# Design review: a three-helix minibinder for a DUF465 domain-containing protein

The target is a DUF465 domain-containing protein from Verrucomicrobiota; the chain used here may be one domain of it. DUF marks a domain of unknown function.

Target sequence: MTAENFVDLIEEMVDVKLQQHVESHMKPTPEIAAILAEKKMTDGRRLKQIRAELIRALGEGEAPTRQLQSA

Starting minibinder, 91 residues: DDEEDEAKIAKMIEKIIKVFKKAFKKEAKKLGGGDDKMEDAFAAKKSFVSLAKKVMKKVDDLPEDVAEFIKDLLEDVVEDLVEALAAAKAQ

Computed backbone of the complex, before any changes:
């Protein structure tokens, strides 16, 4: 996996999470709320796919011996 | 007026994300060309985390809704990246 491919996966993750965050601030009608609930589930599956793609692509390379800390 | 506030929040967030993506792509280009995909990804993740921390620090000066939104978004992405790298390391 190139750095650009890694960036593309992260950008999609950001876009999905951005849309979820925007939608969480909406005041939807019941019909729209049902659509958003379905989208939330679909987006959750996509995020899991993105993580799996990241893991698979990174697993083809040599892993570092340590994790980076968040914060 | 809720609609006016939402438009301001969305505009600020969109701008921040656009700048973030652009900076991230720029860092990826600087790292590319190596044959060590994990090192490039690790450096790109490091750049992402560094940029995310800078943004989260700056958003403290912004309206609460914007600050909360950006922090929540970036923290989620950082957590996912850390988990993905840890999982790849464990393979």
């Amino acid at each position: 996996m190139t750095a650009e491919n890694f960036v593309d996966l992260i950008e999609e993750m950001v876009d999905v999470k951005l849309q979820q965050h925007v939608e969480s601030h909406m005041k939807p009608t019941p019909e729209i709320a049902a659509i958003l609930a379905e989208k939330k589930m679909t987006d959750g599956r996509r995020l899991k796919q993105i993580r799996a793609e990241l893991i698979r692509a990174l697993g083809e390379g040599e892993a570092p011996t340590r994790q980076l800390q968040s914060a | 007026d809720d609609e006016e506030d939402e438009a301001k929040i969305a505009k600020m967030i969109e701008k921040i994300i656009k700048v973030f993506k652009k900076a991230f792509k720029k860092e990826a280009k600087k790292l590319g060309g190596g044959d060590d995909k994990m090192e490039d990804a690790f450096a790109a993740k490091k750049s992402f985390v560094s940029l995310a921390k800078k943004v989260m620090k700056k958003v403290d000066d912004l309206p609460e809704d914007v600050a909360e939104f950006i922090k929540d978004l970036l923290e989620d992405v950082v957590e996912d990246l850390v988990e993905a790298l840890a999982a790849a390391k464990a393979q």

Everything below is computed. The structures are models, and each outcome is a model's estimate of how well the interface holds together, so nothing here has been measured at the bench.

## The site

The binder lies against two helical stretches of the target. The first offers a greasy stripe, including target Phe6, Val7, Ile10, Met13, Val14 and Leu18, flanked by acids (Asp8, Glu11, Asp15) and by the basic Lys17. The second adds Leu54, Ile55 and Leu58, with Arg51 at its edge.

The starting binder meets this surface with three helices. On helix 1, Phe24 sits on target Val7 and Ile10, while Lys21 and Lys25 pair with target acids. On helix 2, Ala41, Ala44 and Phe48 cover Phe6, Ile10 and Val14. On helix 3, Phe69, Leu73, Val77 and Leu81 run along the first target stretch, Asp80 pairs with Lys17 and Arg51, and Ala84 touches Leu54.

Each candidate below is made from the running best, which at first is the starting design.

## F24W with L73I

This candidate carries two mutations, F24W on helix 1 and L73I on helix 3, and it scores below the running best. In the starting design, Phe24 rests on target Val7 and Ile10, and Leu73 rests on Lys17 and Leu18. The model places neither new side chain reliably. Tryptophan is bulkier than phenylalanine and may be too large for its spot, but the two changes come together, so neither can be blamed alone. The starting design stays in place.

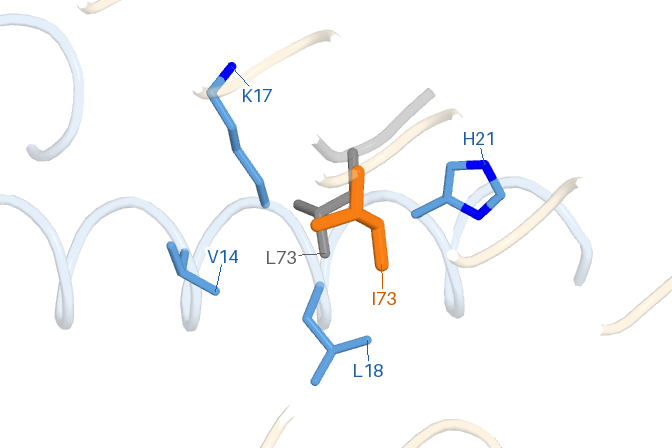
L73I beside target Val14, Lys17, Leu18 and His21, with the old side chain in gray, the new one in orange and the target's residues in blue. Only one of the repeated predictions is pictured each time, with dashes for its possible hydrogen bonds; some don't hold up in repeat predictions, and the text doesn't count them.

## I17L

The mutation I17L, on helix 1, is predicted to bind more weakly than the running best. Ile17 lies against target Leu18, one greasy side chain on another. Leucine keeps the size and the oily character, yet the model finds no dependable placement for it. The contacts do not explain why so mild a swap should matter. Ile17 is kept.

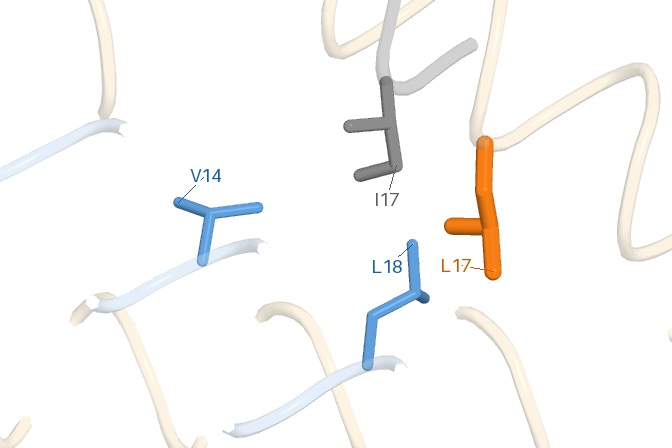
I17L beside target Val14 and Leu18.

## L31M

With L31M, near the end of helix 1, the score is level with the running best. Leu31 only grazes target Ala3, and Met31 makes no lasting contact with the target at all. Little was at stake here, which probably explains the flat result: one flexible, greasy side chain replaces another at the rim. The mutation is not carried forward.

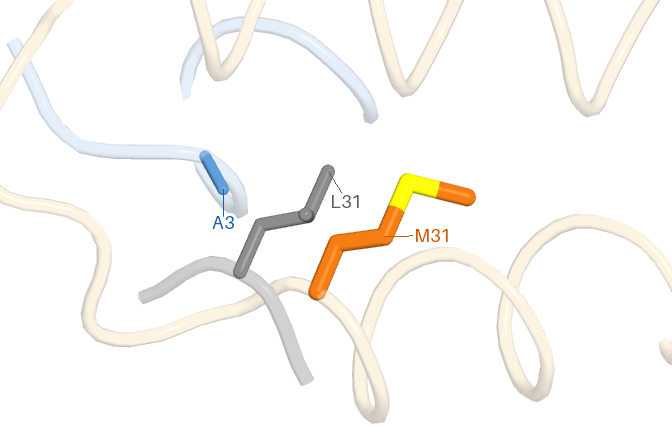
L31M beside target Ala3.

## A86T

A86T, on helix 3, scores below the running best. Ala86 has no steady contact with the target, so no lost interaction accounts for the drop, and the pose of Thr86 is too uncertain to interpret. Threonine is larger and more polar than alanine, but the contacts do not show why that would hurt. Ala86 remains.

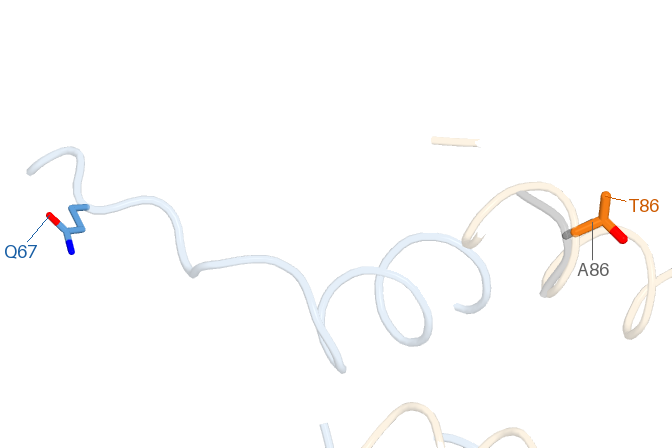
A86T beside target Gln67.

## D80I

Replacing an acid with a greasy side chain, D80I on helix 3 is predicted to bind more weakly than the running best. Asp80 touches target Met13 and Arg51 and forms salt bridges with both Lys17 and Arg51. Isoleucine could still suit Met13, but it has no charge to offer the two basic residues, and that is the likely reason for the loss. No trustworthy pose emerges for Ile80, and Asp80 stays.

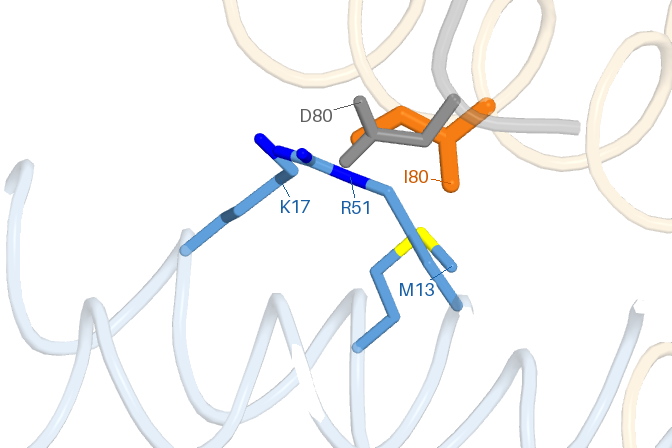
D80I laid onto the earlier design's pose, beside target Met13, Lys17 and Arg51.

## V78T

V78T, also on helix 3, leaves the score essentially unchanged. Neither Val78 nor Thr78 holds a steady contact with the target. A modest rise in polarity away from the interface would be expected to do little, and that fits. The running best is still the starting design.

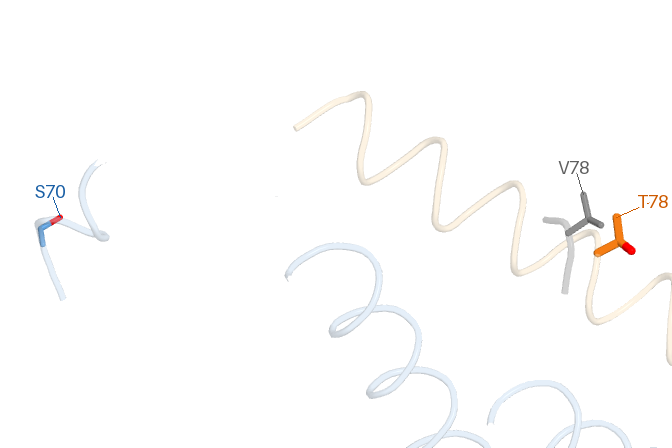
V78T beside target Ser70.

## K25R with D40L

This candidate pairs K25R on helix 1 with D40L on helix 2, and it scores above the running best. Lys25 forms a salt bridge with target Glu11; Arg25 reaches both Asp8 and Glu11 and also lies against Val7. Asp40 hardly meets target Ala3, whereas Leu40 settles onto it. Ala88 picks up a contact with Ile55 as well. A positive charge facing two acids and a greasy residue facing alanine are both sensible matches, but the candidate cannot say which mutation matters more. Both are carried forward in the new running best.

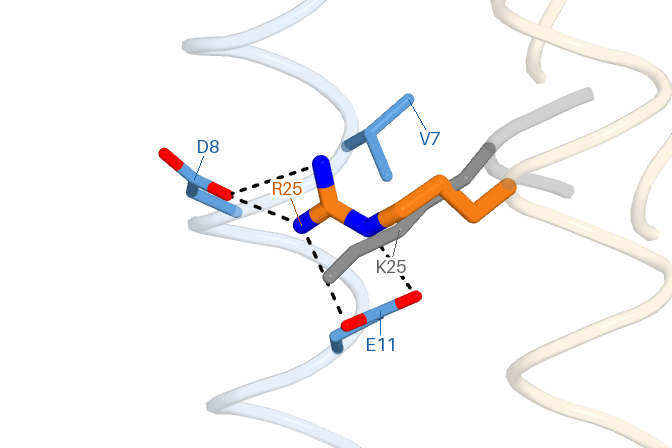
K25R beside target Val7, Asp8 and Glu11.

## R25Y

R25Y tests the new arginine on helix 1, and it scores far below the running best. Arg25 holds salt bridges with target Asp8 and Glu11 while resting on Val7. Tyrosine brings an aromatic ring but no positive charge, so it cannot replace those salt bridges, which probably accounts for much of the fall. The model is unsure where Tyr25 goes. Arg25 is retained.

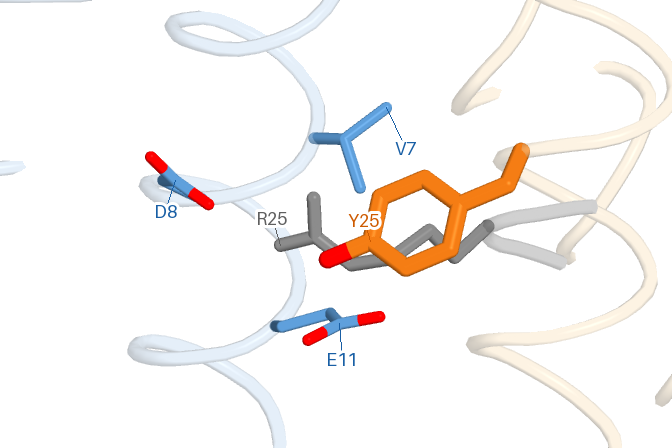
R25Y laid onto the earlier design's pose, beside target Val7, Asp8 and Glu11.

## R25Q

At the same position, R25Q is also predicted to bind far more weakly than the running best. Glutamine is polar, but it is neutral, so the salt bridges to target Asp8 and Glu11 are again out of reach. Polarity alone does not seem to be enough beside these acids. Gln25 has no settled pose, and Arg25 stays.

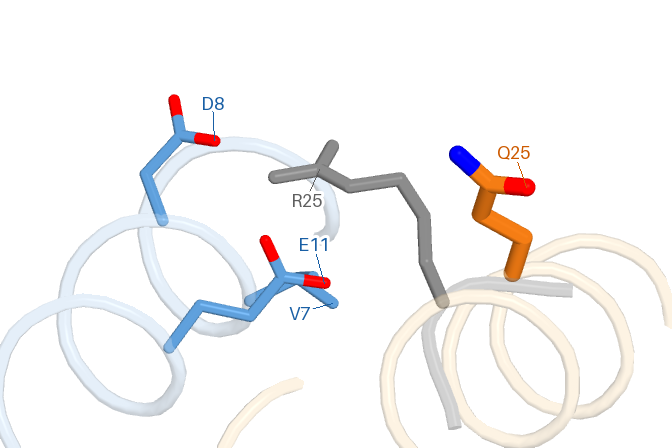
R25Q laid onto the earlier design's pose, beside target Val7, Asp8 and Glu11.

## F48H with K89R

Here F48H on helix 2 is combined with K89R near the end of helix 3, and the candidate scores below the running best. Phe48 covers target Ile10 and Val14, while Lys89 has no steady contact with the target. Neither replacement is placed with confidence. Histidine is more polar than phenylalanine and so a poorer match for two greasy neighbors, which may explain the drop, though K89R has not been tested apart from it. Neither mutation is kept.

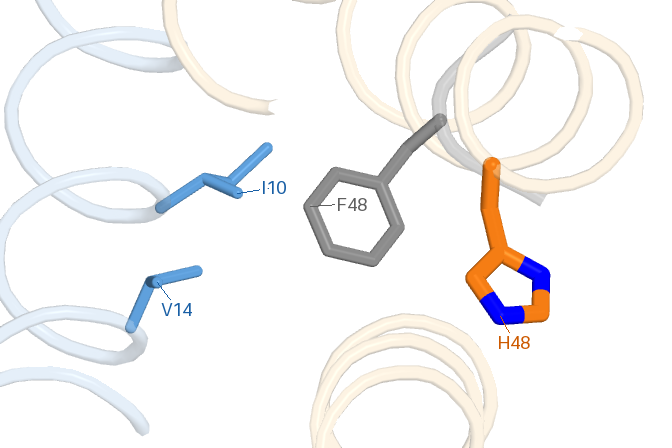
F48H laid onto the earlier design's pose, beside target Ile10 and Val14.

## K37R with A41L

With K37R and A41L, both on helix 2, the score matches the running best. Lys37 leans on target Gly61; Arg37 instead hydrogen-bonds to the backbone of Met1. Ala41 touches Phe6 and Leu58, and the larger Leu41 touches Ala3, Phe6 and Ala57. Met38 gains Gly61, but Leu40 loses Ala3, Val77 loses Met13 and Ala84 loses Leu54. The gains and losses plausibly offset each other. The running best does not change.

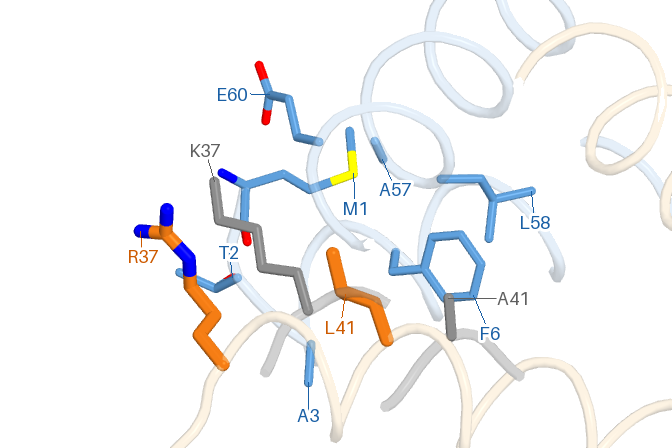
A41L and K37R beside target Met1, Thr2, Ala3, Phe6, Ala57, Leu58 and Glu60.

## D80E

D80E, on helix 3, is predicted to bind more tightly than the running best. In that design, Asp80 rests on target Met13 and Lys17 and forms a salt bridge with Lys17 only. Glu80 keeps all of this and adds a salt bridge with Arg51. Glutamate carries the same charge on a longer side chain, which likely helps it serve both basic residues. The mutation joins K25R and D40L in the running best.

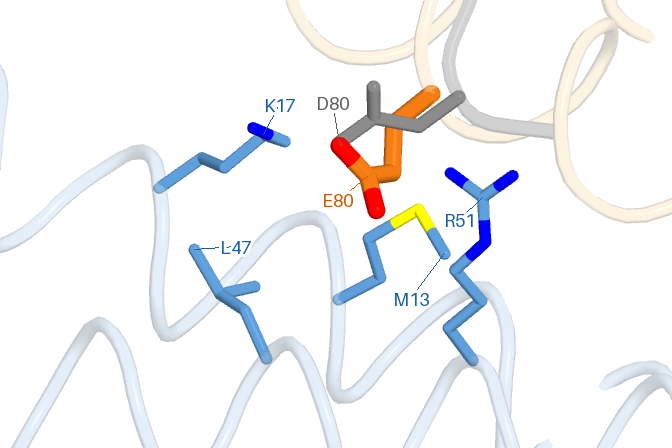
D80E beside target Met13, Lys17, Leu47 and Arg51.

## L73F

L73F, on helix 3, scores about the same as the running best. Leu73 covers target Lys17, Leu18 and His21; Phe73 keeps those contacts and adds Val14. Nearby, Asp76 gains His21 while Val77 gives up Val14. The larger aromatic side chain is accommodated, but its extra contact may be balanced by the one Val77 loses. Leu73 is kept.

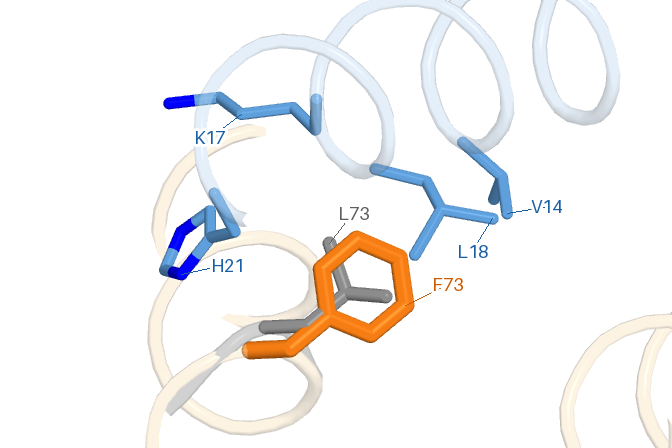
L73F beside target Val14, Lys17, Leu18 and His21.

## L40W with A84E

This candidate joins L40W on helix 2 to A84E on helix 3, and it scores far below the running best. The modelled contacts actually grow. Trp40 touches target Phe6 as well as Ala3, and Glu84 meets Arg51, Leu54 and Ile55 where Ala84 meets only Leu54. The contacts therefore do not explain the large drop, and the pair leaves open which mutation causes it. Both are dropped.

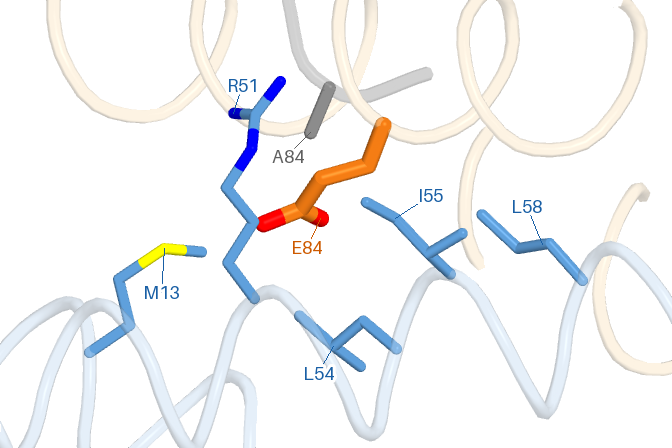
A84E beside target Met13, Arg51, Leu54, Ile55 and Leu58.

## L73Q

L73Q is predicted to bind far more weakly than the running best. Leu73 lies over target Lys17, Leu18 and His21, and no reliable pose is found for Gln73. Glutamine is close to leucine in size but polar, so the likely problem is the loss of a greasy side chain beside Leu18. Leu73 stays.

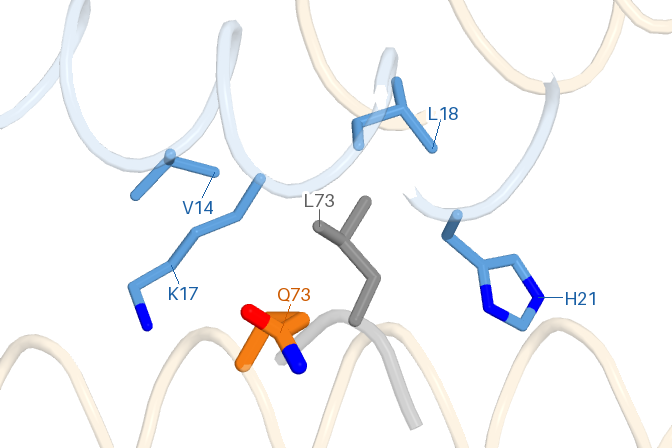
L73Q beside target Val14, Lys17, Leu18 and His21.

## A84I

A84I, on helix 3, scores far above the running best. Ala84 reaches only target Leu54, while Ile84 touches Met13, Arg51 and Leu54. Leu81 also gains Met13, though Ala88 loses Ile55. The larger greasy side chain probably fills space that alanine leaves open between the two target stretches. The mutation is carried forward.

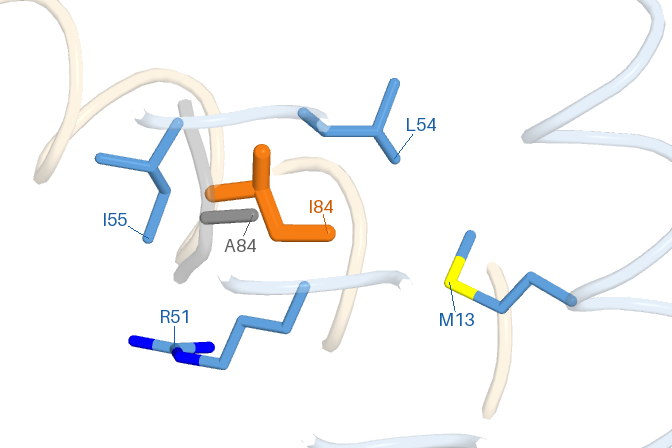
A84I beside target Met13, Arg51, Leu54 and Ile55.

## The final design

The overall best is this last candidate, which carries K25R, D40L, D80E and A84I. It is predicted to bind far more tightly than the starting design, and its modelled interface is confident.

Final sequence: DDEEDEAKIAKMIEKIIKVFKKAFRKEAKKLGGGDDKMELAFAAKKSFVSLAKKVMKKVDDLPEDVAEFIKDLLEDVVEELVEILAAAKAQ

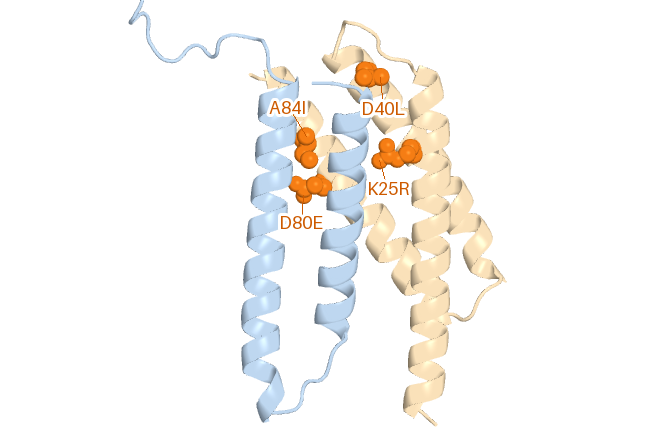
The whole final complex, with the target in pale blue, the binder in pale orange and the side chains that differ from the start as orange spheres.

## What this target wants from a binder

The predictions favor a greasy core framed by well-placed charges. On helix 3, position 84 wants a medium-sized greasy side chain against target Met13 and Leu54; glutamate there appears only in a failing pair, so the case against it is suggestive. Position 73 wants a greasy side chain too: leucine and phenylalanine score alike, glutamine does badly, and isoleucine is clouded by its partner mutation.

Charge matters at two places. Position 25 favors arginine facing target Asp8 and Glu11, and neutral replacements there score far lower. Position 80 favors an acid facing Lys17 and Arg51, with glutamate ahead of aspartate and isoleucine a poor choice.

Phe24 and Phe48 are best left alone, although the evidence for each comes from a paired change. Ile17 is sensitive even to leucine, for reasons the contacts do not reveal. Leu40 arrives in a successful pair, so its own share is unknown. Positions 31 and 78 tolerate the one swap tried at each, but Ala86 shows that a residue without target contact is not always free to change.